Mutations in a nanobody modelled against a DUF4325 domain-containing protein

The starting design was a 125-residue nanobody (VHH) set against a DUF4325 domain-containing protein from Alphaproteobacteria. All structures and outcomes described here were computed, not measured. Residues are numbered sequentially along each chain, without an antibody numbering scheme.

Target: MTEISIARDFSRTPGGRFRRHGPFSGEDFRERHLEGALVAALKSGEPIVIQFDGVAGLPSSFLEEAFGGLVRRHPNESVVRLLQFSATERALLPYVALAKQYVQEAAVSA

Starting design: QVQLQESGGGLVQAGGSLRLSCAASGHTSSLNSMGWFRQAPGKEREFVGAINLENGYTSYADSVKDRFTISRDNAKNTVYLEMNNLKPEDTAVYYCAAIDIVTYKWPNEELYDYWGQGTQVTVSS

Backbone model:
Amino acid sequence: MTEISIARDFSRTPGGRFRRHGPFSGEDFRERHLEGALVAALKSGEPIVIQFDGVAGLPSSFLEEAFGGLVRRHPNESVVRLLQFSATERALLPYVALAKQYVQEAAVSA
Amino acid sequence: QVQLQESGGGLVQAGGSLRLSCAASGHTSSLNSMGWFRQAPGKEREFVGAINLENGYTSYADSVKDRFTISRDNAKNTVYLEMNNLKPEDTAVYYCAAIDIVTYKWPNEELYDYWGQGTQVTVSS
Repeated sequence: MTEISIARDFSRTPGGRFRRHGPFSGEDFRERHLEGALVAALKSGEPIVIQFDGVAGLPSSFLEEAFGGLVRRHPNESVVRLLQFSATERALLPYVALAKQYVQEAAVSA
Repeated sequence: QVQLQESGGGLVQAGGSLRLSCAASGHTSSLNSMGWFRQAPGKEREFVGAINLENGYTSYADSVKDRFTISRDNAKNTVYLEMNNLKPEDTAVYYCAAIDIVTYKWPNEELYDYWGQGTQVTVSS
């Protein structure tokens, strides 16, 4: 099982959609963390757990580019099954729901 | 309120190196990230690179990856941009910027909260 903490492994203050717009973007997170984790998860069959605890916030464009973007780049059902989102802080649960929504929307459009 | 002061700019020949510094002063305890943007005459400001002040994690624009390095000195609230193998297209005013974790969630744009006055870097052929 691979766990990636956005706060510990990336940033407590993520940026928006694309690297060209600023630091710690959804594009940056996808390319530096999610793509490699997906390769490993596809081989092992074990999920990727994305830990949300500790972030100060998450732009919707970050979530869409990171997670929706991952599904768009890998349009098969394994990505949707392998991504799991975790938060223990109640204030972060809406971000988890939004990330799930973006993954589902990208899967339908793929 | 945070003040950012850049220094270290100047004229350098292509292939040369410069190191920029950005010193943060004021209420700096809640700064989460510091970084660099640049703007050439007649062009839009573009992201260069940034560092997470808590864990040292860095992010760079593709155009400067492998040539520029960002480092920090948290005891002095200073961030450095080491620029190597400089090219004429790196000529710009370089701005230091900072994100404050306390204000990050407010209804401002998701851009940086604080900006320095800029320092000129000129790379001659």

The binder's CDR2 lay across target F10, P23 and F24 and reached the helix carrying target R32 and H33. CDR1 and CDR3 met around target T13, with CDR3 extending to target A56 and G57. In the framework, F47 rested on target G22 and P23, and D62 formed a salt bridge with target R19.

1. The first candidate changed I to K at position 51 and Y to S at position 104. I51 had grazed target F24, while Y104 had packed against target T13, P14, A56 and G57 and hydrogen-bonded to the P14 backbone. Together the mutations yielded a far looser predicted binder, with no reliable pose. Serine probably could not replace the ring, although a charge at the normally inward-facing position 51 may also have hurt.

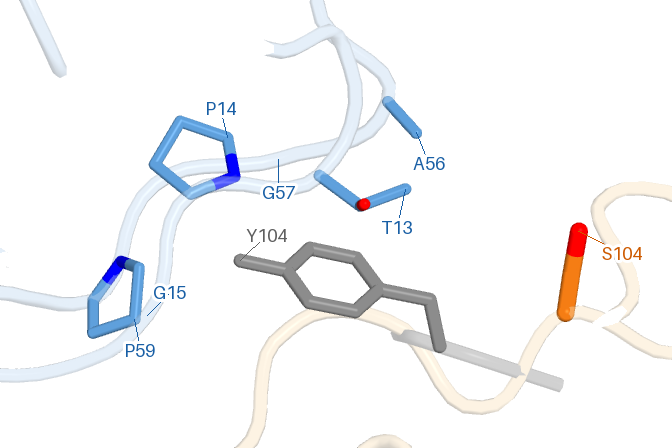
Y to S at position 104 near target T13, P14, A56 and G57, with the old side chain gray, the new one orange and target residues blue. Each close-up shows one of several predicted models, with close polar atoms joined by dashes; the text follows the consensus of the predictions, so the two can differ.

2. N became G at position 32, and Y became W at position 57. N32 had hydrogen-bonded to target T13; Y57 had lain against target F10, F24, R32 and H33, hydrogen-bonding to the last two. With these swapped in, the binder ended up much weaker in prediction and could not be placed confidently. Glycine offers no side-chain bond, and tryptophan lacks tyrosine's hydroxyl, so either could have been responsible.

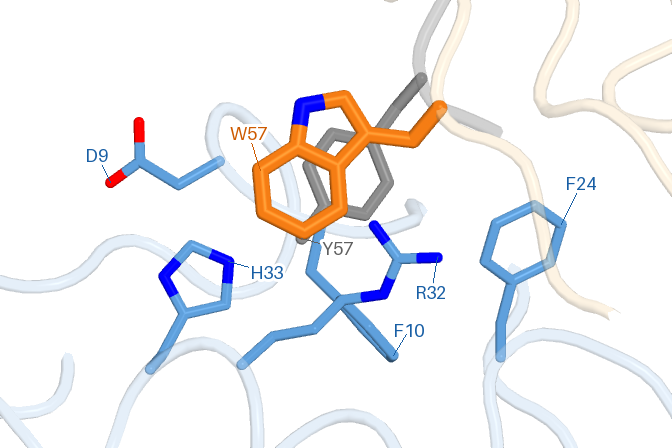
Y to W at position 57, with target F10, F24, R32 and H33.

3. This candidate carried N to D at position 32, E to D at 54, Y to N at 57 and L to Y at 111. N32 had bonded to target T13, E54 had paired with target R12, Y57 had reached target R32 and H33, and L111 had made no lasting contact. The model expected improved binding, and this became the working design. D32 and D54 both formed salt bridges with target R12, N57 bonded to the backbone of target D9 and F10, and Y111 bonded to target T13 while packing on G15 and P23. The added charge pairing and CDR3 contacts plausibly helped, though no mutation was isolated.

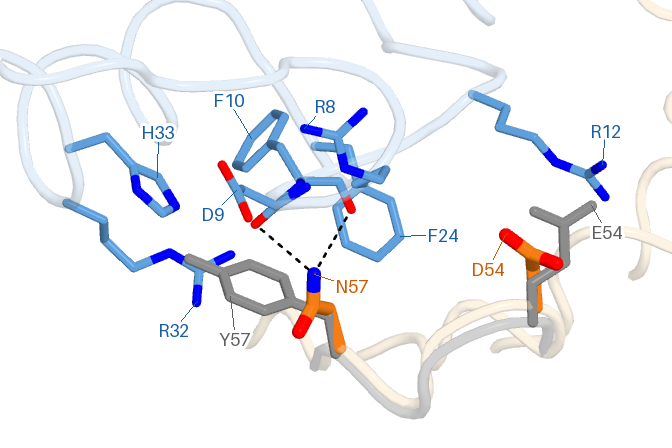
Y to N at position 57 and E to D at 54, with target D9, F10, R12 and R32.

4. N was changed to L at position 55, and S to K at 59. N55 had bonded to the backbone of target R8; S59 had sat against target P23 and F24, bonding to D28 and the F24 backbone. Relative to the working design, predicted affinity fell sharply, and no dependable pose emerged. Leucine's side chain cannot hydrogen-bond, and lysine was perhaps too long for serine's niche.

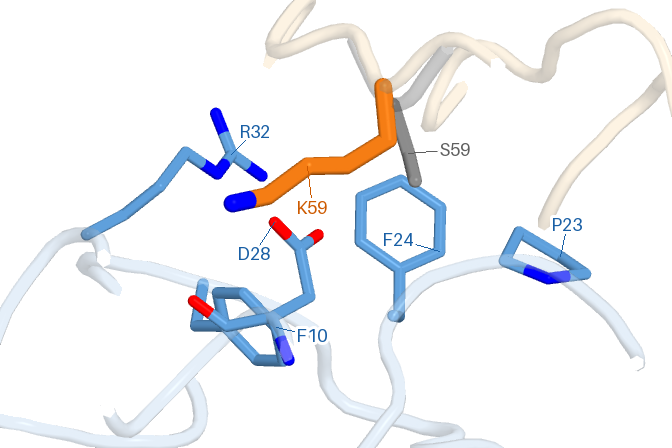
S to K at position 59, overlaid on the working design's pose, with target P23, F24 and D28.

5. The mutations were D to E at position 54, which paired with target R12, and N to K at 57, which bonded to the backbone of target D9 and F10. The model indicated a greatly weakened interface. E54 kept the salt bridge, whereas K57 only brushed target D9, F10 and F24. Lysine was therefore the likelier cause, having lost the backbone bonds and brought positive charge to an arginine-rich surface.

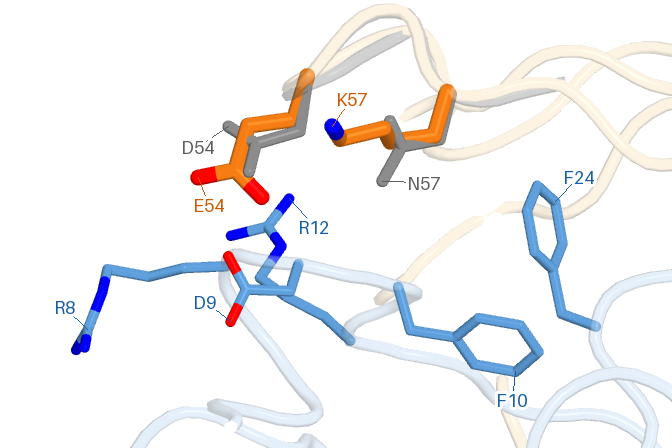
N to K at position 57 and D to E at 54, with target D9, F10, R12 and F24.

6. CDR2 received A to H at position 50, N to D at 52, N to R at 57 and S to N at 59. A50, N52 and S59 had covered target P23 and F24, and N57 had bonded to target D9 and F10. The result was a far looser predicted binder without a credible pose. Crowding and added charge around this hydrophobic patch were possible causes.

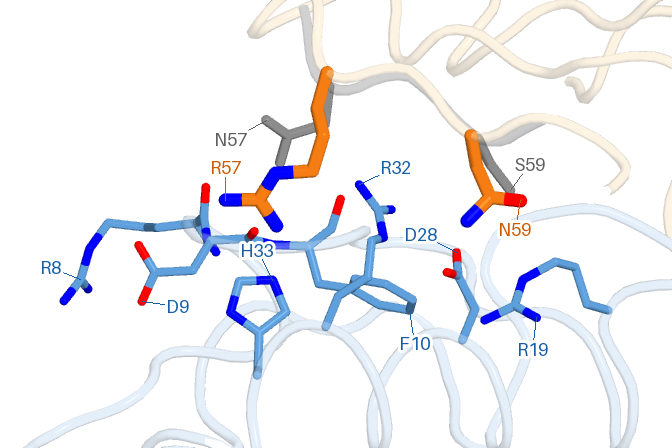
S to N at position 59 and N to R at 57, overlaid on the working design's pose, with target D9, F10, D28 and R32.

7. Y became S at position 104, and Y became R at 112. The former had spanned target T13, P14, A56 and G57, and the latter had rested on target P23. The binder came out much weaker in the model, which found no convincing placement. Losing two aromatic rings probably stripped CDR3 of much of its packing.

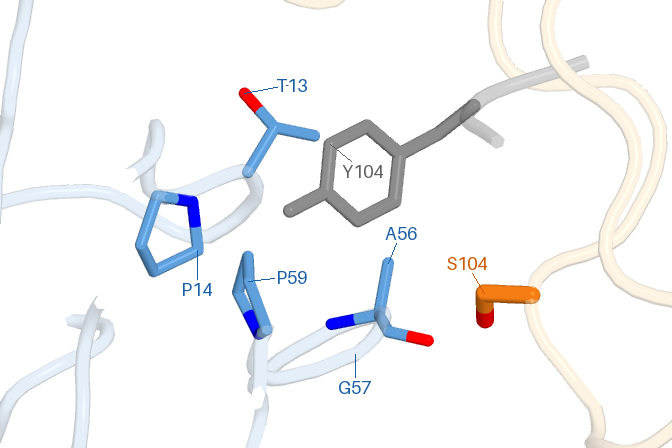
Y to S at position 104, overlaid on the working design's pose, with target T13, P14, A56 and G57.

8. This candidate combined S to L at position 33, which grazed target F24, with N to W at 55, which bonded to the target R8 backbone. Expected binding was greatly diminished, and the pose was unresolved. Both replacements were bulky and hydrophobic, and may not have fitted where small polar residues had been.

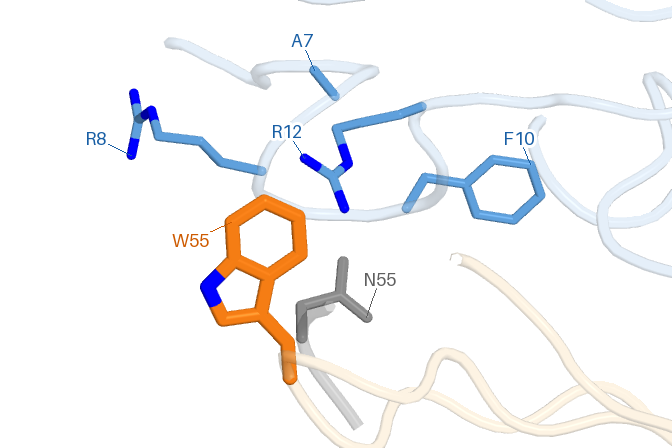
N to W at position 55, with target A7, R8, F10 and R12.

9. Y to S at position 104 was paired with Y to F at 111. Both tyrosines had packed on target T13, with Y104 bonding to target P14 and Y111 to T13. Predicted affinity dropped far below the working design's. Neither replacement held a lasting contact, and a new bond from binder E109 to target S61 evidently did not compensate. Serine at 104 had now appeared in three poor candidates, though never alone.

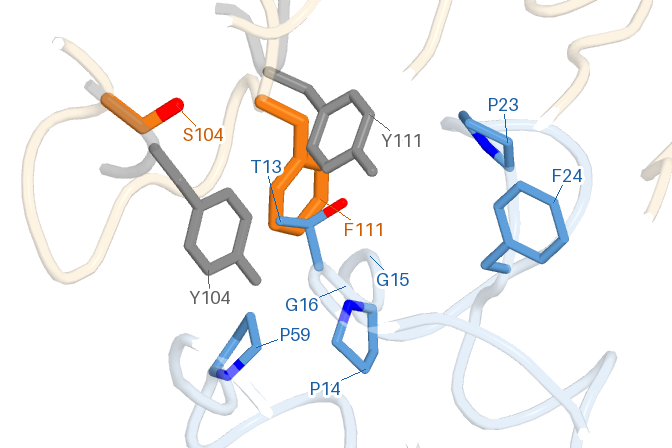
Y to F at position 111 and Y to S at 104, with target T13, P14, G15 and P23.

10. N returned to Y at position 57, and W became F at 106. N57 had bonded to target D9 and F10; W106 had packed against target G15, G16 and P59. The modelled interface was about as strong as before, and the working design was kept. Y57 regained its packing and its bonds to target R32 and H33, F106 lay on target L58 and P59, and D54 lost its salt bridge. Gains and losses may have cancelled.

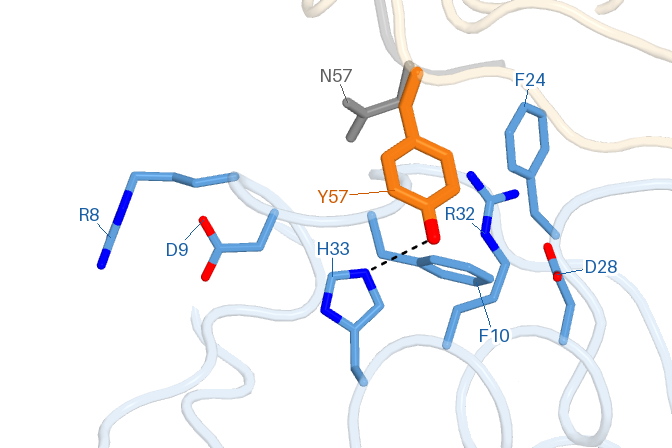
N to Y at position 57, with target F10, F24, R32 and H33.

11. The mutations were S to W at position 33, N to M at 55, T to K at 58 and I to Q at 99. S33 and I99 had lightly touched target F24 and T13, respectively; N55 had bonded to target R8, and the T58 backbone to target R32. They yielded a far looser predicted binder with no trustworthy pose. Bulk at 33 and loss of the amide at 55 were suspects, as in candidate 8.

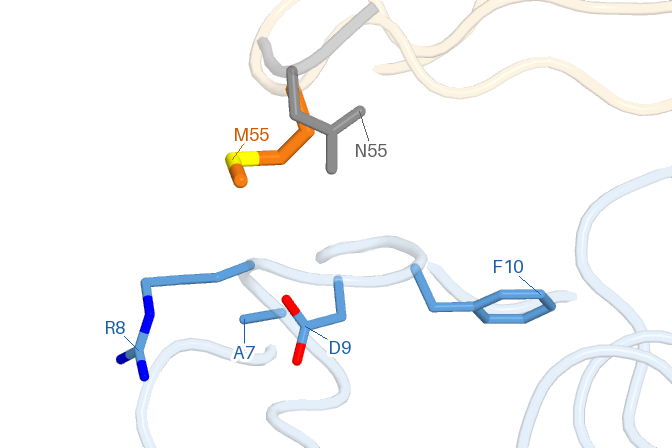
N to M at position 55, overlaid on the working design's pose, with target A7, R8, D9 and F10.

12. This candidate took N to Y at position 57, I to V at 101, W to Y at 106 and Y to L at 111. N57 had contacted target D9 and F10; I101, target R12 and A56; W106, target G15, G16 and P59; and Y111, target T13, G15 and P23. The binder ended up much weaker in prediction. Y57 made its familiar contacts, but V101 packed only on target T13, Y106 only on target P59, and L111 on nothing consistently. Since candidate 10 tolerated Y57, the thinner CDR3 contacts were the likelier cause.

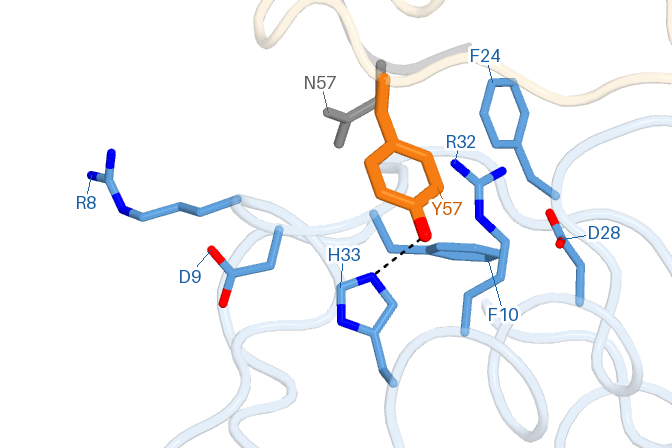
N to Y at position 57, with target D9, F10, F24, R32 and H33.

13. N became K at position 55, S became G at 59, W became A at 106 and Y became F at 112. N55 had bonded to target R8, S59 to target F24 and D28, and W106 and Y112 had packed on target P59 and P23, respectively. The model expected diminished binding. A106 lay against target G57 and L58, and F112 retained target P23, but K55 and G59 lost their hydrogen bonds and D54 disengaged from target R12. The CDR2 losses probably mattered most.

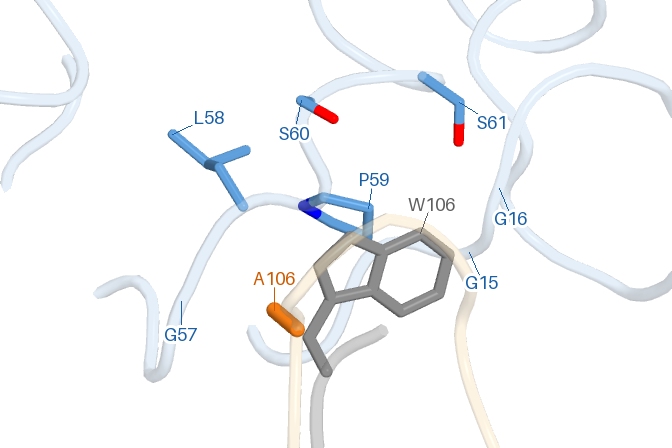
W to A at position 106, with target G15, G16, G57, L58 and P59.

14. P was changed to R at position 107, which had no stable contact, and Y to F at 112, which rested on target P23. Predicted affinity rose, and this became the working design. F112 still covered target P23, and R107 made no stable contact. Binder D32 and I101 gained packing on target R12 and T13, respectively, while D54 lost its salt bridge. The contacts did not clearly explain the gain; removing proline may have let CDR3 settle differently.

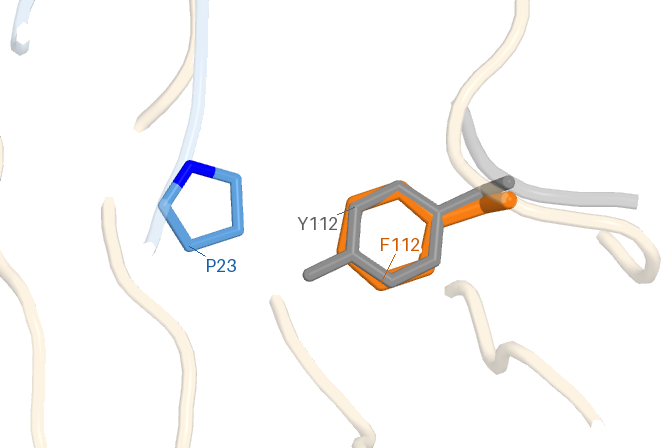
Y to F at position 112, with target P23.

15. S became A at position 33, and I became V at 101. S33 had skimmed target T13 and F24, and I101 had packed on target R12 and T13. The model indicated a weakened interface. A33 skimmed only target F24, and V101 kept both partners. So small a change in contacts explained little, though the smaller side chains may have fitted less snugly.

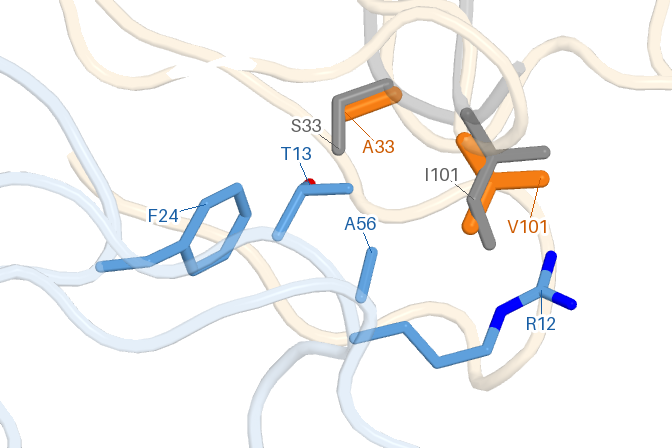
I to V at position 101 and S to A at 33, with target R12, T13 and F24.

16. The mutations were D to L at position 32, S to G at 33, and N to Q at both 52 and 57. D32 had engaged target R12 and T13, S33 and N52 had touched target F24, and N57 had bonded to target D9 and F10. The predicted binder was far looser and had no settled pose. Leucine could supply neither of aspartate's polar bonds, and the longer amides may have been misaligned.

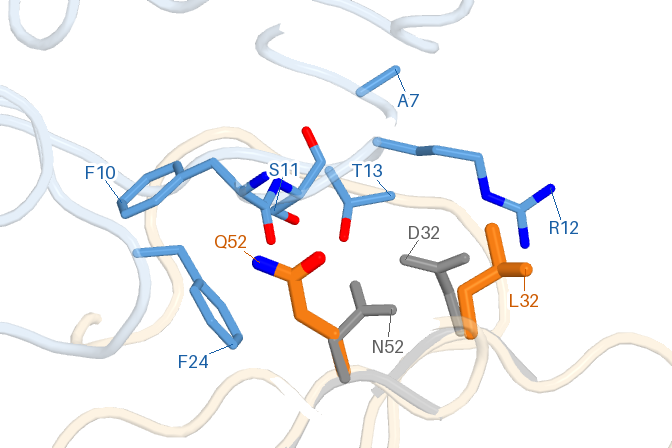
D to L at position 32 and N to Q at 52, overlaid on the working design's pose, with target F10, R12, T13 and F24.

17. D became W at position 54, and I became D at 101. Both had packed against target R12, and I101 also against target T13. The binder ended up far weaker in the model, with its placement uncertain. Tryptophan may have crowded the arginine, while aspartate removed hydrophobic packing.

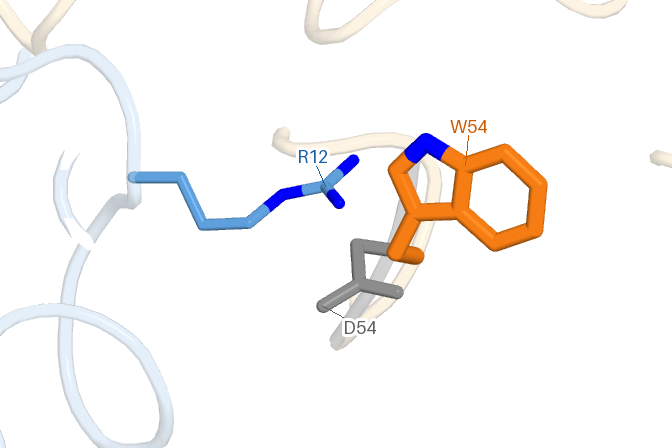
D to W at position 54, overlaid on the working design's pose, with target R12.

18. N was changed to Y at position 57, and W to G at 106. N57 had bonded to target D9 and F10, and W106 had covered target G15, G16 and P59. Expected binding improved, and this became the working design. Y57 again packed on target F10 and F24 and bonded to target R32 and H33. G106 only grazed target L58 and P59, but binder N108 gained a bond to the target S60 backbone, and Y104 added packing on target P14. Glycine may have let CDR3 approach more closely, although candidate 10, with Y57 and F106, had a different background and so did not isolate it.

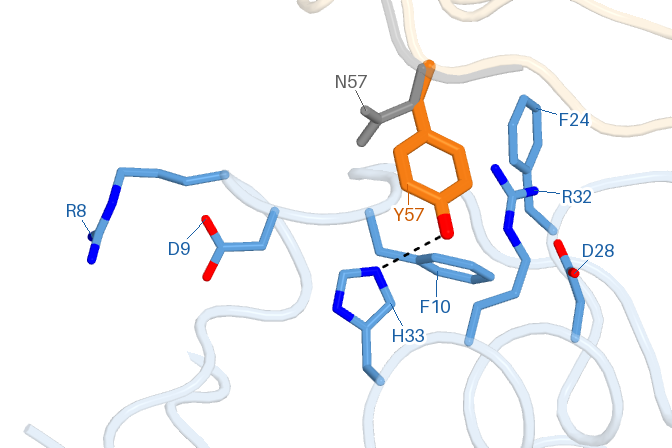
N to Y at position 57, with target R8, F10, F24, R32 and H33.

Candidate 18 was the best design overall, with a confidently modelled interface and far better predicted binding than the start. It carried D32, D54 and Y111 from candidate 3, R107 and F112 from candidate 14, and G106, while position 57 had returned to tyrosine.

Final design: QVQLQESGGGLVQAGGSLRLSCAASGHTSSLDSMGWFRQAPGKEREFVGAINLDNGYTSYADSVKDRFTISRDNAKNTVYLEMNNLKPEDTAVYYCAAIDIVTYKGRNEEYFDYWGQGTQVTVSS

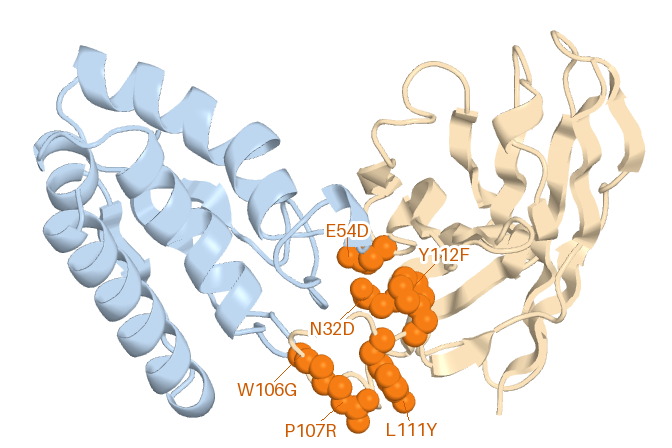
The final complex, with the target pale blue, the binder pale orange and side chains that differ from the start shown as orange spheres.

Because mutations always came in groups, the preferences at individual positions remained inferences. Around target R12 and T13, the predictions favored aspartate at binder position 32, an acidic residue at 54, isoleucine at 101 and tyrosine at 104. Over target P23 and F24, they favored keeping F47, small residues at 33, 50 and 59, asparagine at 52, and an aromatic ring at 112, where the hydroxyl appeared dispensable. Position 55 seemed to need asparagine for backbone hydrogen bonds, while 57 accepted asparagine or the more extensively packed tyrosine. Tyrosine at 111 accompanied every improvement, although it was not among the final model's main contacts. Position 106 did not need a large ring, and with glycine there N108 reached target S60 and S61. The predictions disfavored candidates that put lysine or arginine into CDR2, added bulk at 33, 54 or 55, or removed the ring at 104.